# A minibinder on a fungal DNA-repair methyltransferase

The starting design is a 69-residue minibinder with three helices and a short strand. Its strand pairs with a strand of the target, methylated-DNA--protein-cysteine methyltransferase from Clavispora lusitaniae, while its helices gather around a nearby target helix.

Target sequence: MKVYYWYVGSELFEGLAGCDSDGTLVYLSLGQWQFLVDVVKRDFLPVKRNHELLAGHPDKQSDGTKETLALLSEILGNPANIDRIGRKIRLRYIFGTSFQRKVWDTLMTIKMGETLTYSEVAARAGGKKGASRAAGHACGANRIALLVPCHRVVSSAGALTGYRWGIDVKRQLLDTERQAAKKGL

Starting design: MLKLLKIAKKQFLKYFRRQMSKKYTFILSEETFKKKFKKYFKEFYEEFAKEYGGSEEFKKILFKFLLTR

Backbone model:
């Protein structure tokens, strides 16, 4: 499967999106622009047998990819749009174990302005007793920022214990979502 | 020199983000992104050199420095 990557961003975020030829989103990372390509190449090493990572090209961009990137742009410009706009974006998991994918599906049920604990996520994903550490590992293994909302998972004390793309980004997202939820968005 | 490099880097990254966000959001191929980065660095450096003095050697050192953490 060919995966095409694109630089994406806004005043709020710098990131890199990976789409297949039909516009299905398989990868979204956030970070400093100078390292984004090195990071995606490293992230694809475990899946390189079945996935060819290619730089996106404007002249070979499908209508599906154009639509996906435009929708993603709305989210990057205003993360209060994650749930409303994110429903329109096709996603596919190309990473993770079966359990990790069940965790990611569970994360997608957490609404803006709400959080779950790691143990609550583990239980909903069908994990055994004590699987909260495994749920935390699954959150850290997420490769689709924002749309698979691992930023909405917190410790039982409500603490922000980790985020693949930086705890400051996680705090910013949660604050933005909490304020938008108060306004009924 | 290192202090001047850090100042120049901070000023360039601020300039670059302002230029990139004029369209609110962006979606770019790697090729187009690199072209814009080089373009805005050239524009930035022309103004920087007027204010602080500059040489082709310092310009090259600064460009490489932008790629570091």
């Amino acid at each position: 499967m060919k995966v095409y990557y694109w630089y994406v961003g806004s005043e709020l975020f710098e990131g890199l999106a990976g789409c297949d030829s039909d516009g299905t989103l398989v990868y979204l990372s956030l970070g400093q622009w100078q390292f984004l390509v090195d990071v995606v190449k490293r992230d694809f090493l475990p899946v390189k047998r079945n996935h060819e990572l290619l730089a996106g090209h404007p002249d070979k961009q499908s209508d599906g990819t154009k639509e996906t990137l435009a929708l993603l742009s709305e989210i990057l410009g205003n993360p209060a749009n994650i749930d409303r706009i994110g429903r329109k974006i096709r996603l596919r998991y190309i990473f993770g174990t079966s359990f990790q994918r069940k965790v990611w599906d569970t994360l997608m049920t957490i609404k803006m302005g709400e959080t779950l604990t790691y143990s609550e996520v583990a239980a909903r994903a069908g994990g055994k007793k004590g699987a909260s550490r495994a749920a935390g590992h699954a959150c850290g293994a997420n490769r689709i920022a924002l749309l698979v909302p691992c930023h909405r998972v917190v410790s039982s004390a409500g603490a922000l214990t980790g985020y693949r793309w930086g705890i400051d980004v996680k705090r910013q997202l949660l604050d933005t979502e909490r304020q938008a939820a108060k306004k009924g968005l | 020199m290192l202090k001047l490099l850090k100042i120049a880097k901070k000023q360039f990254l601020k300039y670059f983000r302002r230029q990139m966000s004029k369209k609110y959001t962006f979606i770019l191929s790697e090729e187009t992104f690199k072209k814009k980065f080089k373009k805005y660095f050239k524009e930035f450096y022309e103004e920087f050199a007027k204010e602080y003095g500059g040489s082709e050697e310092f310009k090259k050192i600064l460009f490489k420095f932008l790629l570091t953490r």

The binder's Phe26 and Leu28 form backbone hydrogen bonds with target Gly9 and Tyr7, respectively. Several of its hydrophobic side chains rest against target Trp33, and its Arg17 forms a salt bridge with target Glu14.

All structures and outcomes here come from computation, not from measurement. Each design is compared with the parent sequence, the best one so far. Residues belong to the binder unless marked as the target's.

## The strand and the face around target Trp33

Introduced together, asparagine in place of Leu13 and valine in place of Ile27 are predicted to boost binding. Leu13 only grazes target Trp33, whereas the polar amide of Asn13 hydrogen-bonds to target Gln34. Val27 keeps the packing against target Val8 and Leu69 and adds target Trp6, although Ser29 loosens from target Pro58. Either change could be responsible, and both enter the parent sequence.

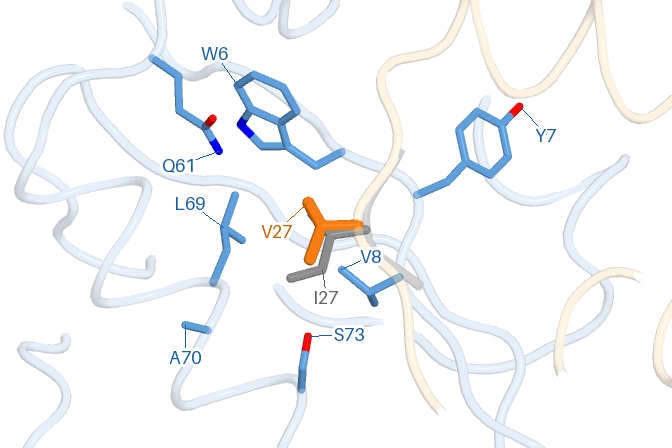
Valine in place of Ile27 near target Trp6, Val8 and Leu69, with the old side chain gray, the new one orange and target residues blue. Each close-up shows one of several predicted models, with close polar atoms joined by dashes; the description keeps to bonds found in a majority of the models.

Here isoleucine in place of Met20 and glutamate in place of Phe33 are examined. Predicted binding is greatly diminished, and no reliable pose emerges. In the parent, both residues lie against target Trp33, and Phe33 also meets target Tyr7. Burying a carboxylate between aromatic rings is probably costly, though the branched isoleucine may also fit badly.

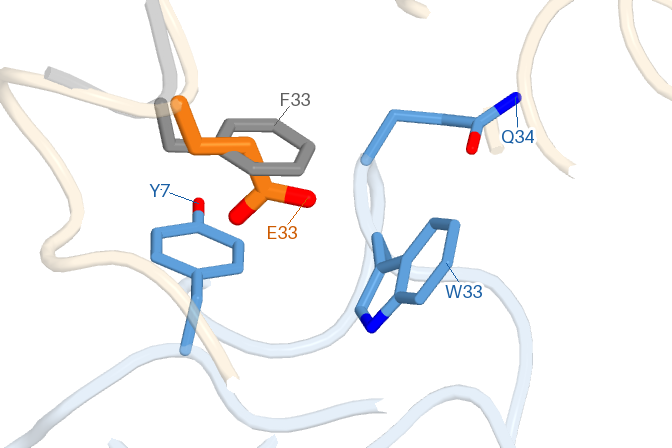
Glutamate in place of Phe33, overlaid on the parent's pose beside target Tyr7, Trp33 and Gln34.

Leucine in place of Phe16, with glutamate in place of Phe37, compromises predicted affinity. Leu16 still reaches target Trp33, but Glu37 gives up the ring's packing against target Gln34 and finds no lasting partner. New contacts from Arg17, Ser21 and Arg69 apparently fail to compensate.

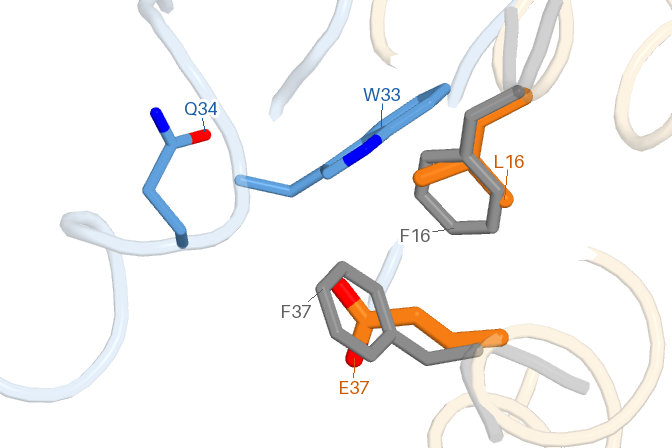
Leucine in place of Phe16 and glutamate in place of Phe37, with target Trp33 and Gln34.

There is reason to expect that arginine in place of Asn13, tyrosine in place of Arg17 and aspartate in place of Glu31 together make binding much weaker. The complex cannot be modelled with confidence. In the parent, Arg17 hydrogen-bonds to the backbone of target Glu11, packs against target Trp33 and pairs with target Glu14, a salt bridge that tyrosine cannot make. Asn13's bond to target Gln34 is also at stake, while Glu31 merely brushes target His57.

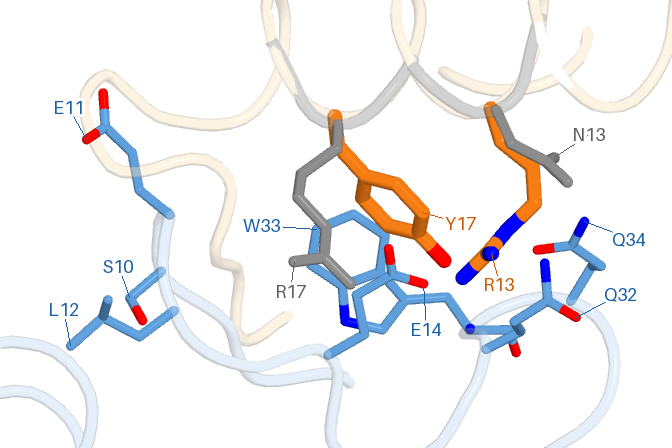
Tyrosine in place of Arg17 and arginine in place of Asn13, overlaid on the parent's pose near target Glu11, Glu14 and Gln34.

Predicted binding with leucine alone in place of Phe16 worsens. Both side chains pack against target Trp33, so a broad aromatic ring probably covers the indole better than leucine does. This change could also account for some of the earlier loss seen alongside Glu37.

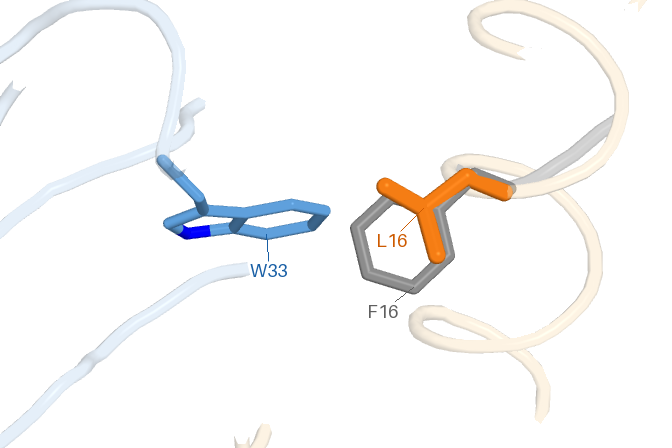
Leucine in place of Phe16 beside target Trp33.

## The binder's strand and its flanking helices

Swapped into the parent sequence, isoleucine in place of Leu28 and valine in place of Glu30 are predicted to impair binding. Ile28 loses the backbone hydrogen bond to target Tyr7. Glu30 hydrogen-bonds to target Tyr5 and packs against both tyrosines, whereas the short, nonpolar valine makes only glancing contact. Either loss could loosen this end of the strand pairing.

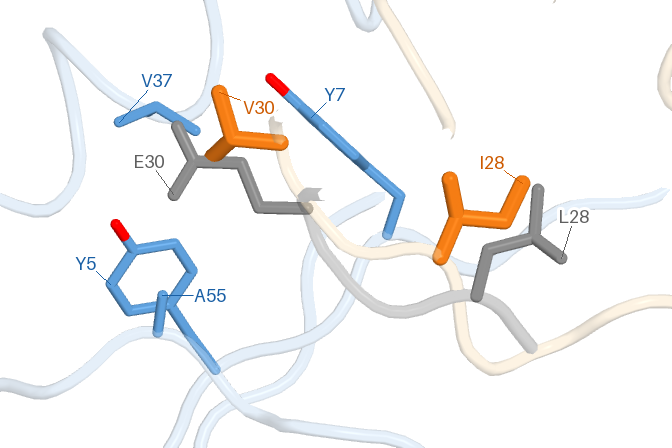
Valine in place of Glu30 and isoleucine in place of Leu28, near target Tyr5 and Tyr7.

The next design has isoleucine in place of Phe26, glycine in place of Leu28 and proline in place of Arg69. Predicted binding is essentially unaffected, and the parent stays. Ile26 still packs against target Gly9 and Trp33, but loses the backbone bond to the former and the packing against target Tyr7 and Val8. Gly28 preserves the bond to target Tyr7, which needs no side chain, and Pro69 meets target Phe35 as arginine does.

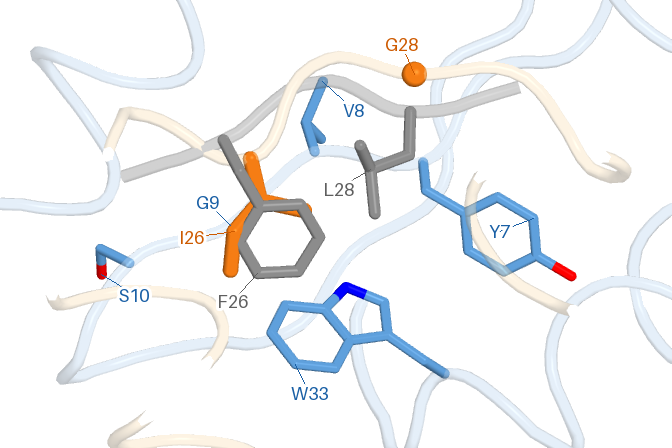
Isoleucine in place of Phe26 and glycine in place of Leu28, along target Tyr7, Val8 and Gly9.

Tyrosine in place of Asn13, leucine in place of Arg17 and threonine in place of Phe26 severely compromise predicted affinity. No dependable pose remains to inspect. Leucine cannot pair with target Glu14, tyrosine replaces the amide that bonds to target Gln34, and threonine offers little hydrophobic surface to target Trp33. Their separate costs are unknown.

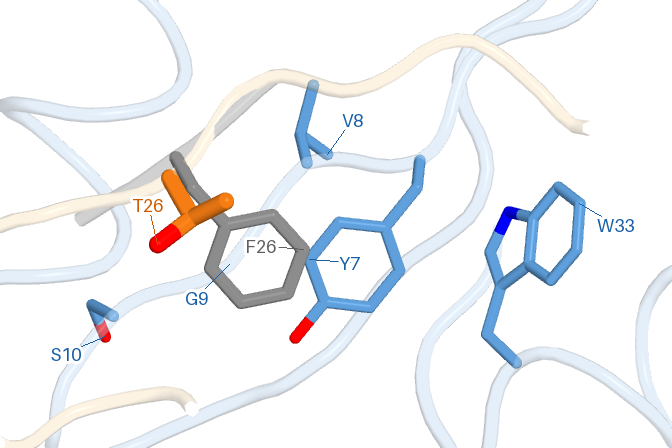
Threonine in place of Phe26, with target Tyr7, Val8, Gly9 and Trp33.

We can expect tyrosine in place of both Phe16 and Phe33 to make binding far weaker. Although each ring gains only a hydroxyl, the model finds no convincing pose. Both phenylalanines pack against target Trp33, so at least one site may lack room or a hydrogen-bonding partner for the added group.

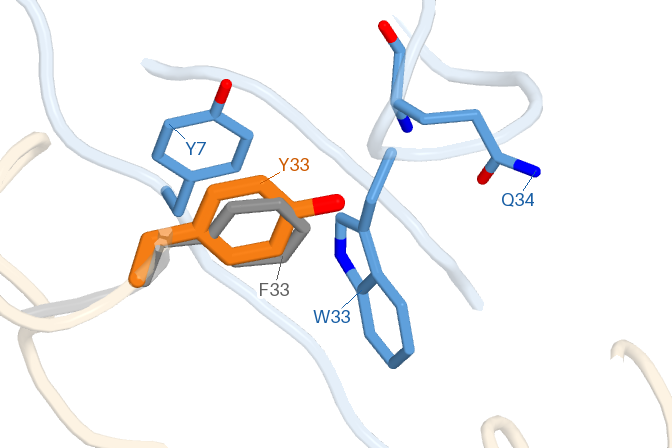
Tyrosine in place of Phe33, overlaid on the parent's pose beside target Tyr7, Trp33 and Gln34.

Predicted binding with isoleucine in place of Phe26 and threonine in place of Ser29 holds, and neither change is adopted. This time Ile26 keeps the backbone bond to target Gly9, and its backbone also bonds to target Ser73. Thr29 settles against target Trp6, Gly56, His57 and Pro58, while Ser21 loses its bond to target Glu11. Position 26 seems to tolerate a sizeable hydrophobic side chain without a ring.

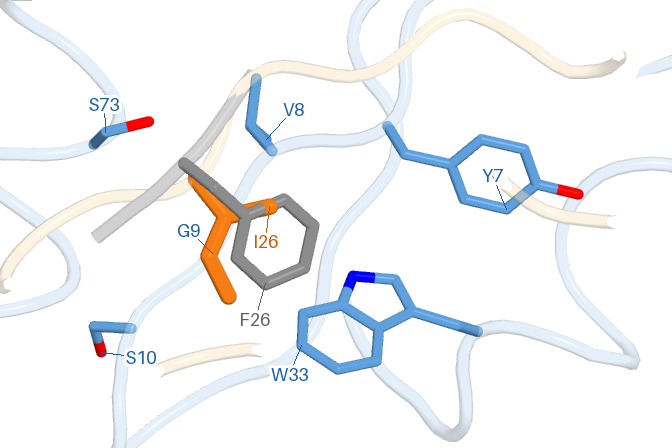
Isoleucine in place of Phe26, with target Gly9, Trp33 and Ser73.

## The target's acidic loop and the strand beside it

In the parent sequence, asparagine in place of Arg17 and glutamine in place of Ser21 are predicted to impair binding sharply. No trustworthy pose results. Asparagine lacks the reach and charge that arginine brings to target Glu14. Ser21 hydrogen-bonds to the backbone of target Ser10 and Glu11, a close approach that the longer glutamine may obstruct.

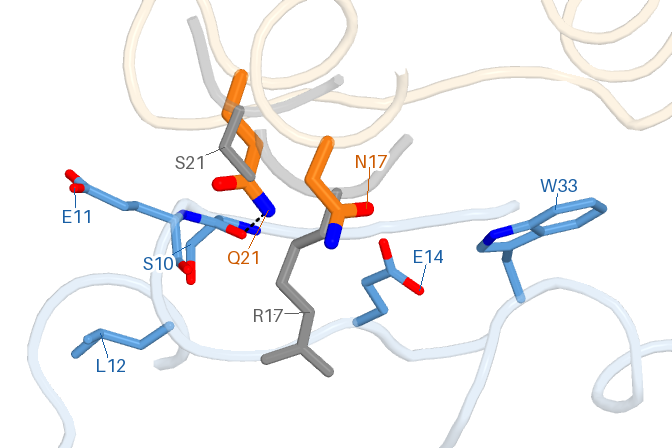
Asparagine in place of Arg17 and glutamine in place of Ser21, near target Ser10, Glu11 and Glu14.

Consider glutamate in place of Phe26 with proline in place of Arg69. Predicted binding is diminished. Glu26 makes no persistent target contact, and Ser21 loses both bonds to the loop backbone. Pro69 still packs against target Phe35 and has already appeared without net harm, so the charge at a hydrophobic position is the likelier cause.

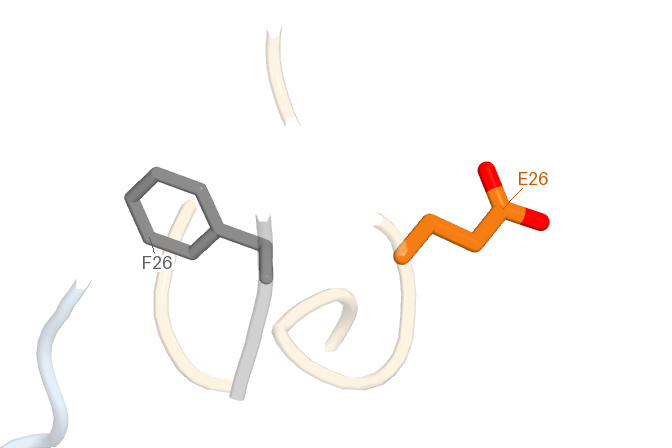
Glutamate in place of Phe26, with the parent laid onto the new pose and no target residue near enough to draw.

Histidine in place of Asn13, with tyrosine in place of Arg17, greatly compromises predicted affinity. Again the pose is too uncertain to read. Every replacement of Arg17 has fared this way, which suggests that the salt bridge to target Glu14 matters, although another change has always accompanied it.

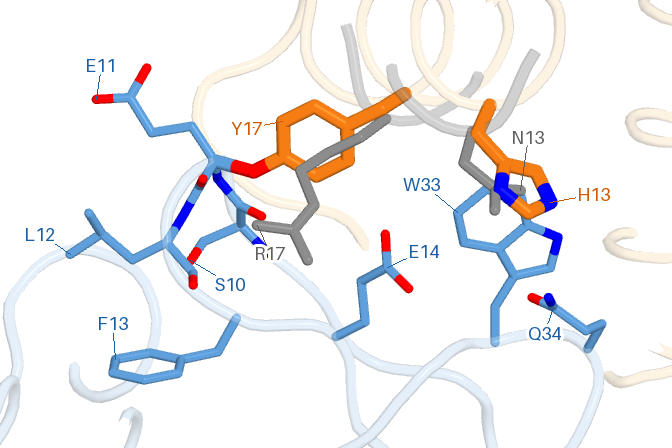
Tyrosine in place of Arg17 and histidine in place of Asn13, near target Glu11, Glu14 and Gln34.

## The binder's strand and C-terminal helix

There is reason to expect that glycine in place of Leu28, phenylalanine in place of Leu67 and proline in place of Arg69 make binding stronger. Phe67 packs against target Gln34, which leucine only skims. Gly28 retains the bond to target Tyr7, Pro69 touches target Phe35 only lightly, and Phe26 loses some packing along the target strand. Gly28 and Pro69 brought no net gain alongside Ile26, so the larger ring at 67 is a plausible but unproven cause. All three are carried forward.

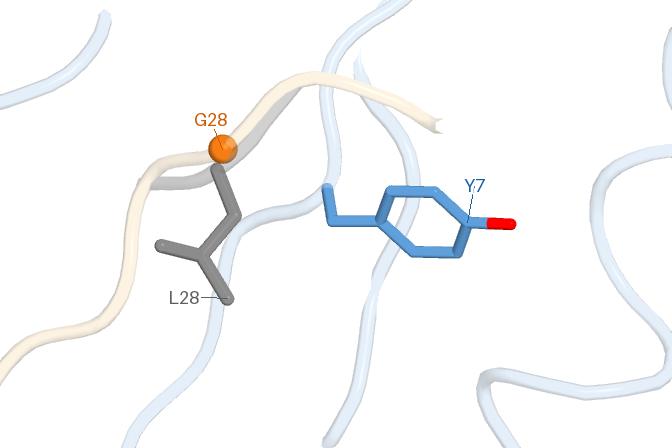
Glycine in place of Leu28 beside target Tyr7.

Predicted binding with leucine in place of Phe63 improves, and the change is kept. Neither side chain makes steady contact with the target, and Leu66 even loses a backbone hydrogen bond to target Gln34. The contacts do not explain this gain.

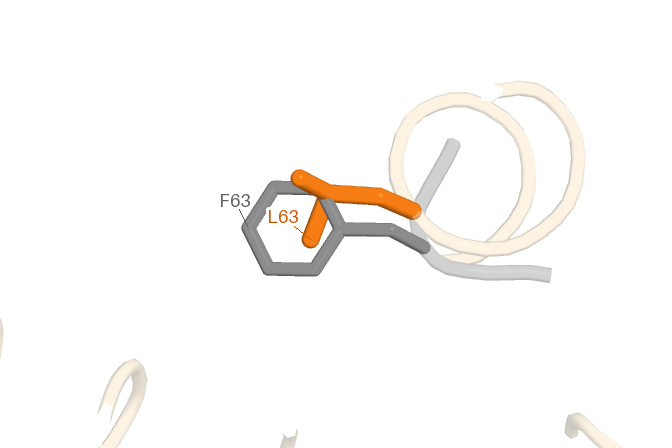
Leucine in place of Phe63, with no target residue close enough to draw.

## What the target asks of a binder

This last design is the best overall. It carries Asn13, Val27, Gly28, Leu63, Phe67 and Pro69, has a confidently modelled interface, and is predicted to bind far better than the starting design.

Final design: MLKLLKIAKKQFNKYFRRQMSKKYTFVGSEETFKKKFKKYFKEFYEEFAKEYGGSEEFKKILLKFLFTP

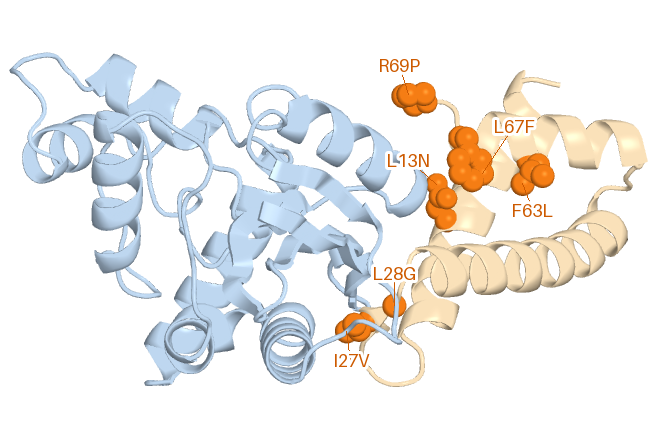
The final complex, with the target pale blue, the binder pale orange and side chains that differ from the start as orange spheres.

The predictions favor a strand whose backbone pairs with target Tyr7 and Gly9, with phenylalanine or isoleucine at position 26 and glycine acceptable at 28. Around target Trp33 they favor hydrophobic packing from Phe16, Met20 and Phe33, while target Gln34 takes the rings of Phe37 and Phe67 and a hydrogen bond from Asn13. Polar anchors complete the interface: Arg17 for target Glu14, a small Ser21 for the loop backbone, and Glu30 for target Tyr5.

They disfavor leucine at 16 and, judging from combined changes, glutamate at 26, 33 or 37, tyrosines at both 16 and 33, and the loss of Arg17.